The target was a DNA mismatch repair protein MutS-like N-terminal domain-containing protein from Bacteroides.

Target sequence: MTSKDFIEAEAGNNGSIILYREGLFWKAYEKSAYAVCTQIKPLKAIKRRLKSLGGSEIVSVGFPCKHEQKYIGFLEHMETMPDRLVLRTLKPIDGQRFEEWKQELSSEHSVVGRRDACVQNLSRSDIPHGELIVRIRMFNLAESTPMDCILFVNELKKML

Starting minibinder sequence: HLSAQEIVRIMMEIAQDEKDKAVEEAKTDPEARIMVKMLSSYLRALDTLEMYLVYLEQEAEEQ

The predicted pose of the binder on its target:
């Protein structure tokens, strides 16, 4: 599915949380993300501006699939598929409140041309998480080709 | 000084630009479809990594 497909699926949504399995995460978009954040747990949202949407923004939230029972175990399932869930919300979704919430989210932006190799207190007892973060911070983005970036992410995937 | 999340976001932007080029090339070159598939899989991995980093940061703040 594309970002446009996610937005279209949410257009008439006033009472559902639609979740997609993307890697290790259940992810919700737009109104579904808003419902998760306001009715279940205020997870940090990611807002991205996309060229495929003509510069429009899309918002997502997610939680690990292994924690599914914790976040959505008490919700009524309207549809259950291996890679897609549709759940009934606890309260109706207010479309105007969603738009206000989305507008208030800060967007991340790219910063290119800076390098910082400073790594402090990055070894944690949770070995996979700490090592992952250290590797990302030490990656020399400023001197990397697109192929270097691809190879680096493949190495990170082996750690997940 | 870039955070891990900012680095991943930049990597996603680079990969998306390469995918857009490969999609255009695939209209006239069937071999470019392999590159489109590879970059699509790569972008899905980066999306997961970004969400993972965001989730870990939130967990750390709650402790």
């Amino acid at each position: 599915m594309t970002s446009k497909d996610f937005i279209e699926a949410e257009a008439g949504n006033n009472g559902s949380i639609i979740l997609y399995r993307e890697g290790l995460f259940w992810k919700a978009y737009e109104k579904s993300a808003y419902a998760v954040c306001t009715q279940i747990k205020p997870l940090k949202a990611i807002k991205r501006r996309l060229k495929s949407l003509g510069g429009s923004e899309i918002v997502s939230v997610g939680f690990p699939c292994k924690h599914e029972q914790k976040y959505i175990g008490f919700l009524e399932h309207m549809e259950t598929m291996p890679d897609r869930l549709v759940l009934r919300t606890l309260k109706p979704i207010d479309g105007q409140r969603f738009e206000e919430w989305k507008q208030e989210l800060s967007s991340e932006h790219s910063v290119v041309g800076r390098r910082d190799a400073c790594v402090q207190n990055l070894s944690r007892s949770d070995i996979p998480h700490g090592e992952l973060i250290v590797r990302i911070r030490m990656f020399n983005l400023a001197e990397s080709t697109p192929m270097d970036c691809i190879l680096f992410v493949n190495e990170l995937k082996k750690m997940l | 000084h870039l955070s891990a999340q900012e680095i991943v976001r930049i990597m996603m932007e680079i990969a998306q630009d390469e995918k857009d080029k490969a999609v255009e090339e695939a209209k006239t070159d069937p071999e470019a479809r392999i590159m489109v598939k590879m970059l699509s899989s790569y972008l899905r991995a980066l999306d997961t990594l970004e969400m993972y980093l965001v989730y870990l940061e939130q967990e750390a703040e709650e402790q």

All structures and effects described here were computed, and none was confirmed by experiment.

## Design 1: E50→K, E62→D

With E50→K and E62→D in its second helix, the starting binder was predicted to bind more weakly. E50 had rested against the target's I46, near the like-charged E108, and E62 had formed a salt bridge with the target's K41. The mutant could not be placed reliably, so its contacts offered no explanation. The starting sequence remained the template, the best design so far and the basis for further mutations.

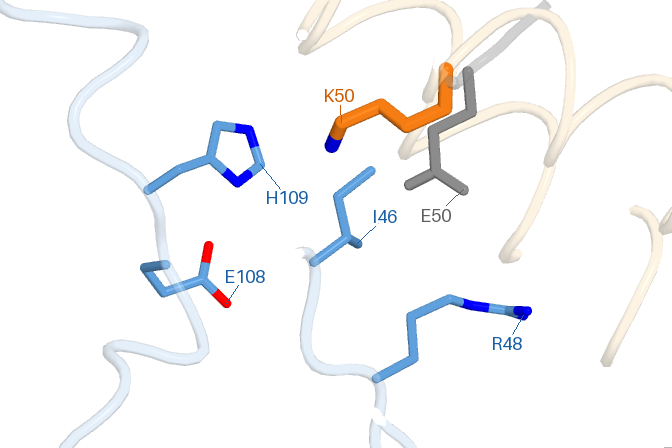
E50→K near the target's I46, R48 and E108, with the old side chain in gray, the new one in orange and target residues in blue. These views use one predicted model apiece and draw its polar contacts as dashes; a bond that most other predictions lack is treated as absent in the text.

## Design 2: L53→W, Y55→M

L53→W and Y55→M, both in the second helix, made predicted binding much weaker. L53 had touched the target's I136, while Y55 had lain against the target's F25, F63 and P64 and hydrogen-bonded to its Y71. No trustworthy arrangement emerged for the mutant. Losing a flat ring from this aromatic patch was a plausible cause, as was crowding by the new tryptophan.

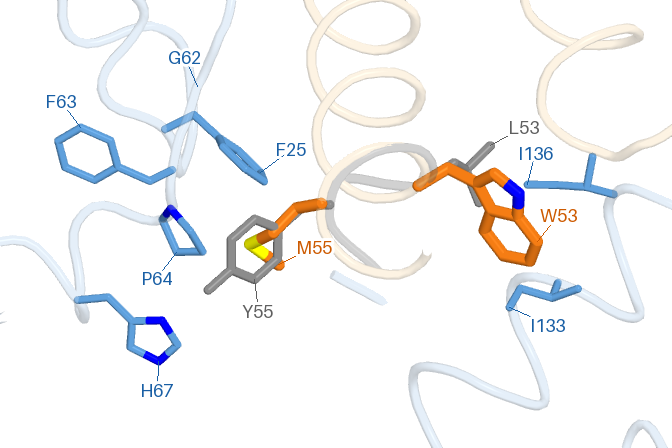
Y55→M and L53→W, laid onto the earlier design's pose, with the target's F25, F63, P64 and I136.

## Design 3: L2→Q, V54→A, E62→Q

A design carrying L2→Q, V54→A and E62→Q was expected to bind more weakly. In the template, L2 in the N-terminal loop met the target's V111, V54 met its K44 and I46, and E62 paired with its K41. The mutations removed nonpolar surface and a charge, but the mutant's position was too uncertain to show which loss mattered.

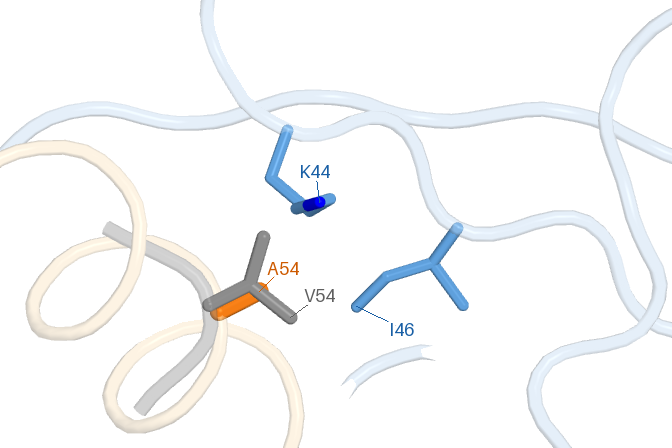
V54→A beside the target's K44 and I46.

## Design 4: R9→L, D20→N, Q58→M

Together, R9→L, D20→N and Q58→M gave weaker predicted binding. In the first helix, leucine gave up R9's salt bridge with the target's E108, and asparagine lost D20's faint contact with its K51. Methionine still lay along the target's L43 and K44, but could not reproduce Q58's hydrogen bonds to the backbone of P42 and K44. The binder shifted, and the lost polar links may have been responsible.

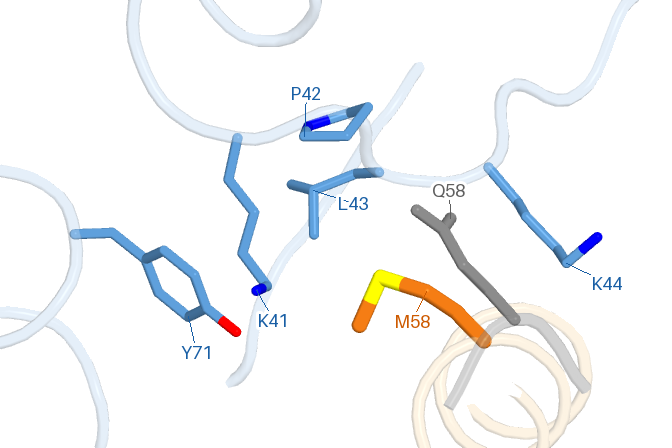
Q58→M among the target's K41, P42, L43 and K44.

## Design 5: I10→E, E50→F

The pair I10→E and E50→F was also modelled as binding more weakly. I10, in the first helix, had touched the target's V111 and L141, whereas glutamate reached only L141 and put a charge on a nonpolar surface. Phenylalanine kept E50's contact with the target's I46 but found no new partner. The binder moved, and its Y55 lost the target's F63.

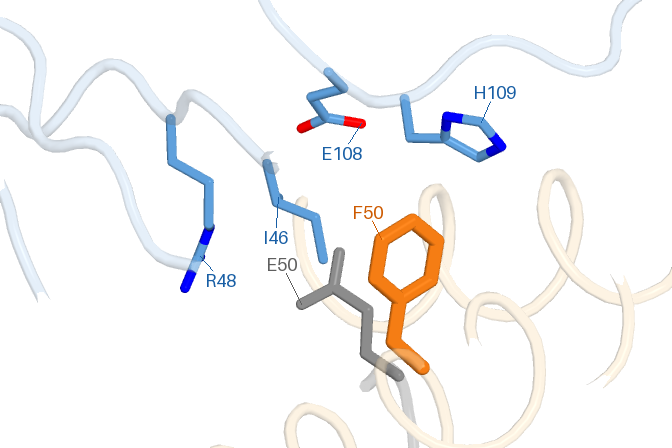
E50→F with the target's I46, R48 and E108.

## Design 6: D20→E, D47→N, V54→T

Predicted binding weakened with D20→E, D47→N and V54→T. Glutamate gained a salt bridge with the target's K51, but neutralizing D47 in the second helix removed one with its R48. Threonine retained V54's contacts with the target's K44 and I46, though with a hydroxyl in place of a methyl. The lost charge pair or the more polar surface may have outweighed the gain.

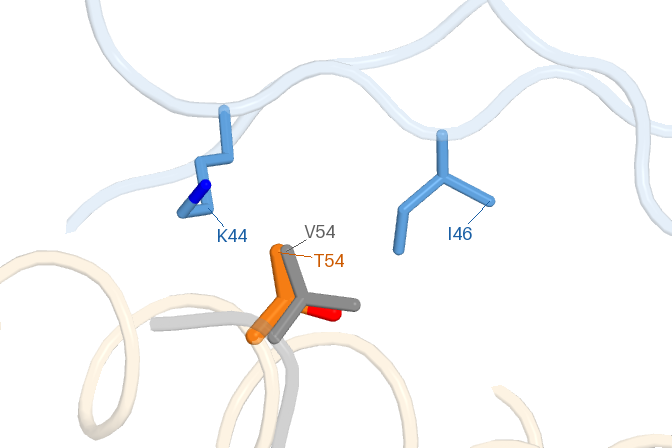
V54→T next to the target's K44 and I46.

## Design 7: M12→L, D20→L, Y55→W

With M12→L, D20→L and Y55→W, the binder was predicted to bind more tightly. L12 kept methionine's contact with the target's R48, and L20 settled against its K51 and S52, where aspartate had hardly reached. The larger ring of W55 preserved tyrosine's contacts, including the hydrogen bond to the target's Y71, and extended to its H67. The binder's E13 also paired with the target's K51. Broader packing probably helped, and all three mutations entered the template.

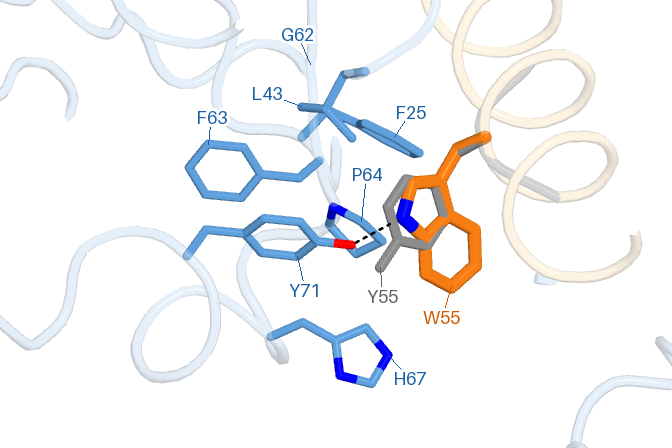
Y55→W amid the target's F25, F63, P64, H67 and Y71.

## Design 8: L2→R, E6→M

L2→R and E6→M, near the N-terminus, left predicted binding essentially unchanged. L2 had only grazed the target's R137, and E6 its V111. Neither replacement made a lasting contact, so little seemed to be at stake, and the template was kept.

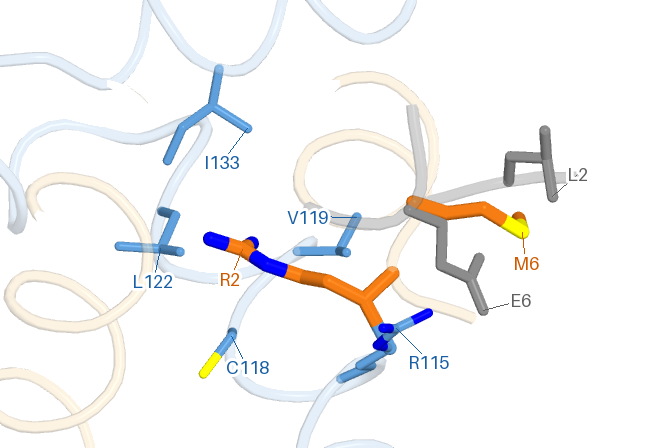
L2→R and E6→M, with the old binder laid onto the new pose, near the target's R115, C118 and L122.

## Design 9: E6→D, Q16→F, Y52→R

Combining E6→D, Q16→F and Y52→R produced a design expected to bind more weakly. D6 stayed clear of the target, while F16 gained packing against the target's K51 and S52. In the second helix, arginine kept Y52's contact with the target's F25 and hydrogen bond to its H129, but lost its L132 and L160. A positive charge may have suited this largely nonpolar site poorly. The binder also shifted, breaking the bridge from E13 to the target's K51.

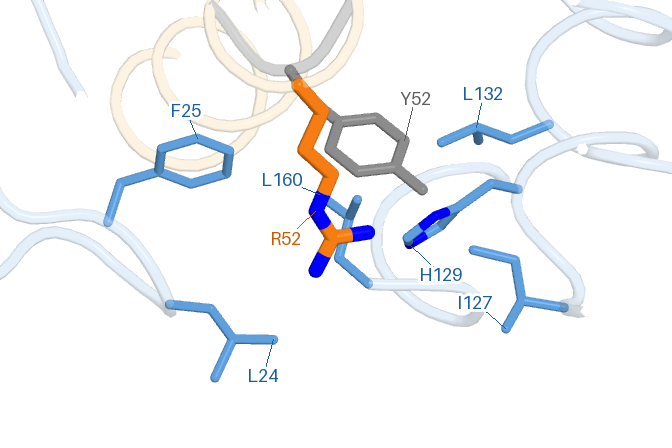
Y52→R with the target's F25, H129, L132 and L160.

## Design 10: V8→L, E61→R

V8→L with E61→R was predicted to bind about as well as the template, which stayed in place. The longer leucine made fuller contact with the target's I136. Near the binder's C-terminus, arginine replaced a salt bridge to the target's K44 with a like charge, and the bridge from the binder's E57 went too. Either gain and loss cancelled, or these charge pairs contributed little.

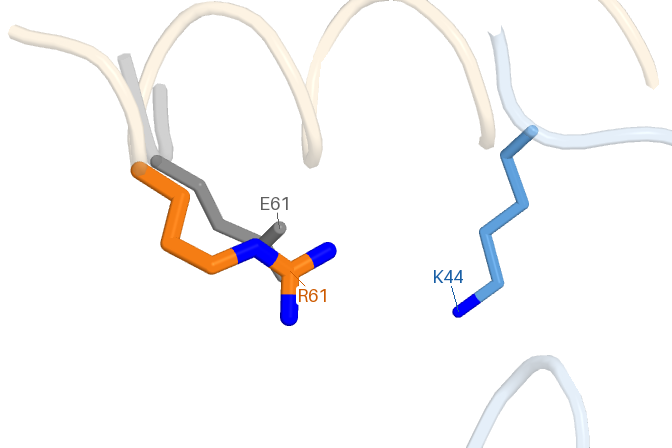
E61→R beside the target's K44.

## Design 11: E6→Y, E18→Q, Y52→H

No clear change in predicted binding followed E6→Y, E18→Q and Y52→H, and none was carried forward. Tyrosine leaned against the target's V111, and glutamine preserved E18's contact with its P146. Histidine held on to the target's F25 and L160 while losing L132 and the hydrogen bond to H129. A smaller ring thus appeared tolerable at binder position 52, at least in this company.

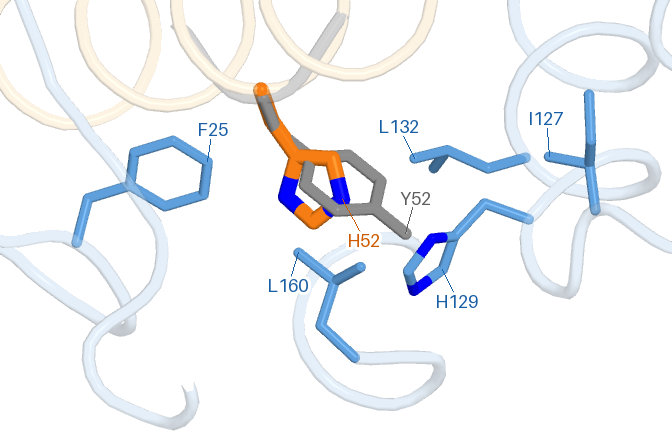
Y52→H with the target's F25, H129, L132 and L160.

## Design 12: D17→L, L20→H, Y52→H

When Y52→H came with D17→L and L20→H, the design was predicted to bind more weakly. H52 made the same contacts as in design 11, which pointed toward the first-helix mutations. Leucine abolished D17's salt bridge with the target's K51, and histidine only brushed that lysine, where L20 had covered both it and S52. The binder's E13 lost its bridge as well, leaving the target's K51 largely unengaged.

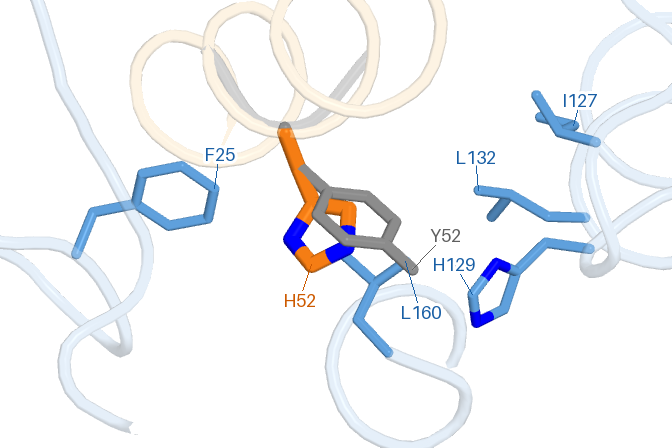
Y52→H near the target's F25, I127, H129 and L160.

## Design 13: V8→A, E50→K

V8→A and E50→K led to weaker modelled binding. Alanine lost V8's marginal contact with the target's I136. In this template, E50 touched the target's I46 and bridged to its R48, and lysine traded both for a bridge to its E108. The binder shifted and its L12 left the target's R48, suggesting that the new charge pair was a poor exchange.

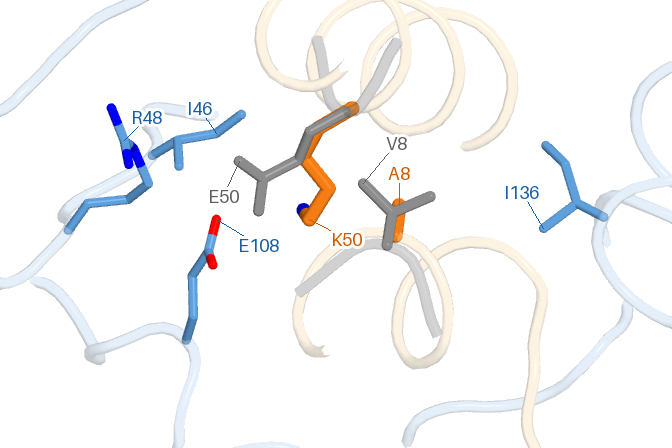
E50→K and V8→A with the target's I46, R48, E108 and I136.

## Design 14: I7→K, Q58→R, E61→V

Predicted binding held steady with I7→K, Q58→R and E61→V, so the template stood. In the first helix, lysine kept I7's packing against the target's I136 and R137 and added hydrogen bonds to the nearby backbone. Arginine, unlike the earlier methionine at position 58, preserved the hydrogen bond to the backbone of the target's P42. Valine gave up E61's bridge to the target's K44, again hinting that it was dispensable.

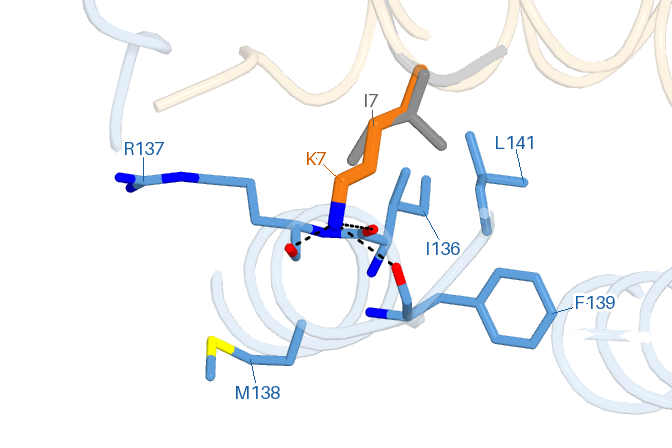
I7→K beside the target's I136, R137 and F139.

## Design 15: E6→D, E13→D

Shortening two first-helix acids, E6→D and E13→D, gave a design predicted to bind more tightly. D6 had no consistent partner, and D13 maintained the salt bridge with the target's K51. The binder's Q16 now lay against that lysine and hydrogen-bonded to the backbone of the target's R49. The shorter acid at position 13 may have let the helix sit closer, although it was not tested alone. Both mutations joined the template.

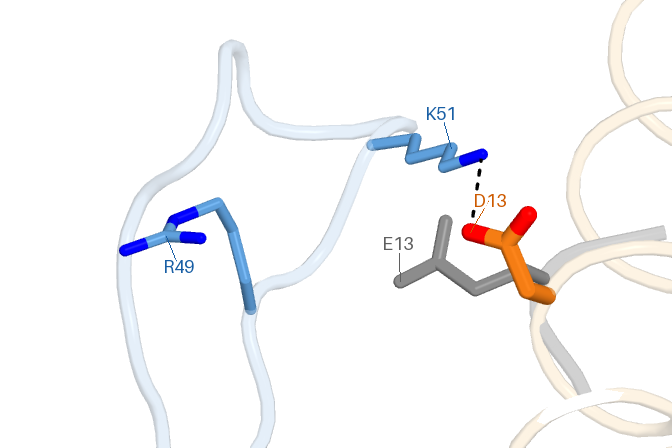
E13→D with the target's R49 and K51.

## Design 16: Q16→E, M51→Q

The binder bearing Q16→E and M51→Q was expected to bind more weakly. E16 lost the hydrogen bond to the backbone of the target's R49 and paired with its R48. As the binder shifted, D13 also switched to the target's R48, and E50 lost its bridge there. In the second helix, glutamine retained most of M51's contacts, but put a polar amide against the target's F25, I46 and V61, a strand surface that probably preferred methionine.

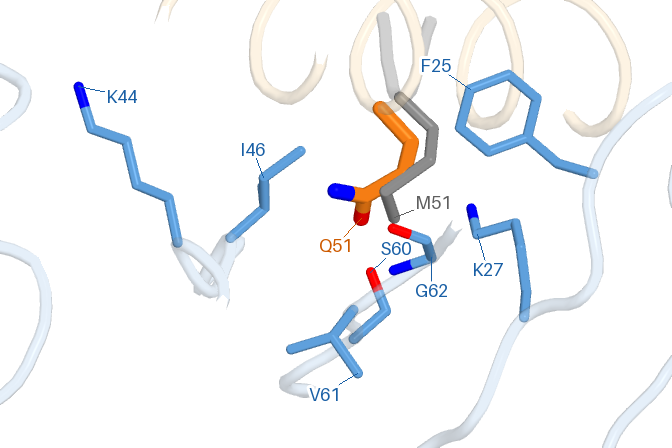
M51→Q over the target's F25, I46, S60, V61 and G62.

## Design 17: D17→W, E50→Q, W55→L

D17→W, E50→Q and W55→L reduced the predicted binding strength. Tryptophan touched the target's K51 but lacked D17's salt bridge, and glutamine turned E50's bridge to the target's R48 into a hydrogen bond. Leucine reached only the target's P64, surrendering W55's contacts with F25, H67 and Y71. The binder moved, and both the lost charges and the vacated aromatic patch could have contributed.

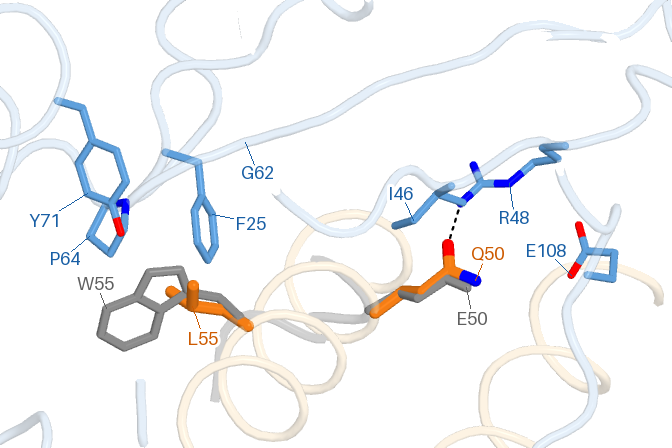
W55→L and E50→Q with the target's F25, R48, P64 and Y71.

## Design 18: E24→A, T48→I, L56→K

With E24→A, T48→I and L56→K, tighter binding was predicted. Position 24 had no regular partner before or after. In the second helix, isoleucine rested on the target's E22, which threonine had only skimmed, while lysine gave up L56's contact with its H129. The pose changed, bringing the binder's D6 onto the target's V111, D13 onto its V112 and M51 onto its K27. W55 lost its hydrogen bond to the target's Y71 but still touched that ring. The benefit may have come from this overall resettling, and all three mutations passed into the template.

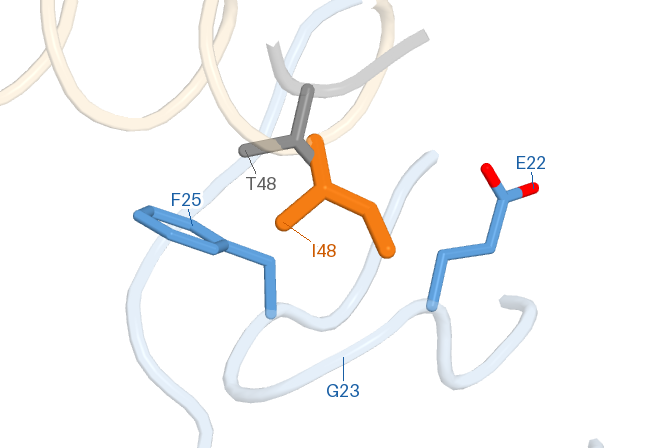
T48→I next to the target's E22, G23 and F25.

## Design 19: D6→E, D13→S, W55→F

The combination of D6→E, D13→S and W55→F was predicted to bind more weakly. E6 lost contact with the target's V111. D13 had bridged to the target's K51 and R115 and touched its V112, whereas serine offered only a hydrogen bond to K51. Phenylalanine covered most of W55's patch and reached the target's L43, but missed its Y71. The binder shifted, and either the lost charge or the smaller ring might explain the decline.

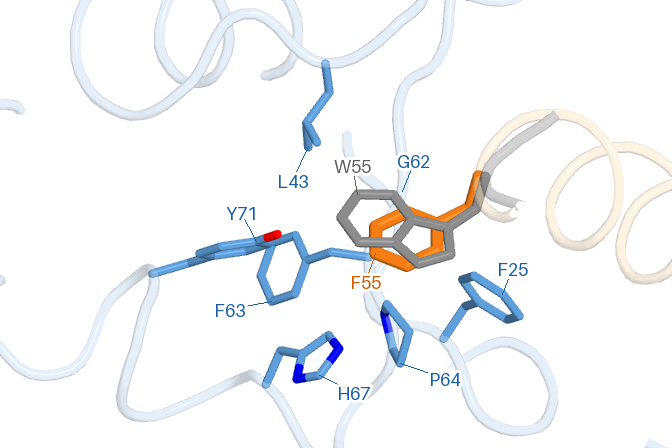
W55→F, with the old binder laid onto the new pose, among the target's F25, L43, F63, P64, H67 and Y71.

## What the predictions favored

Design 18 was the best overall, with a confidently modelled interface and much tighter predicted binding than the start. It carried M12→L, D20→L, Y55→W, E6→D, E13→D, E24→A, T48→I and L56→K.

Final sequence: HLSAQDIVRIMLDIAQDEKLKAVAEAKTDPEARIMVKMLSSYLRALDILEMYLVWKEQEAEEQ

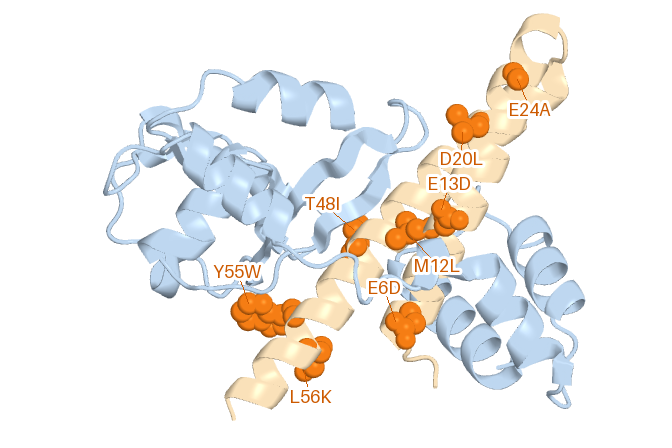
The final complex, with the target in pale blue, the binder in pale orange and side chains that differ from the start as orange spheres.

Because mutations always came in groups, preferences at single positions remained inferences. On the binder's second helix, the predictions favored nonpolar cover for the target's strands: tryptophan at 55 against F25, F63, P64, H67 and Y71, methionine at 51 over F25, I46 and V61, and valine at 54 beside I46. They also favored isoleucine at binder position 48, a ring at 52, and a hydrogen-bond donor at 58 for the backbone of the target's P42.

The target's basic residues called for acids: aspartates at binder positions 13 and 17 for K51 and R115, and D47 and E50 near R48. The binder's Q16 bonded to the target's backbone at R49 and K51, with L20 packed alongside, while I10 and M11 supplied nonpolar contact with the target's helices. Binder position 61 tolerated losing its charge.

The predictions argued against shrinking the ring at binder position 55, making 10, 51 or 54 polar, and removing the acids at 13, 17, 47 or 50, even when the mutations brought a new salt bridge elsewhere.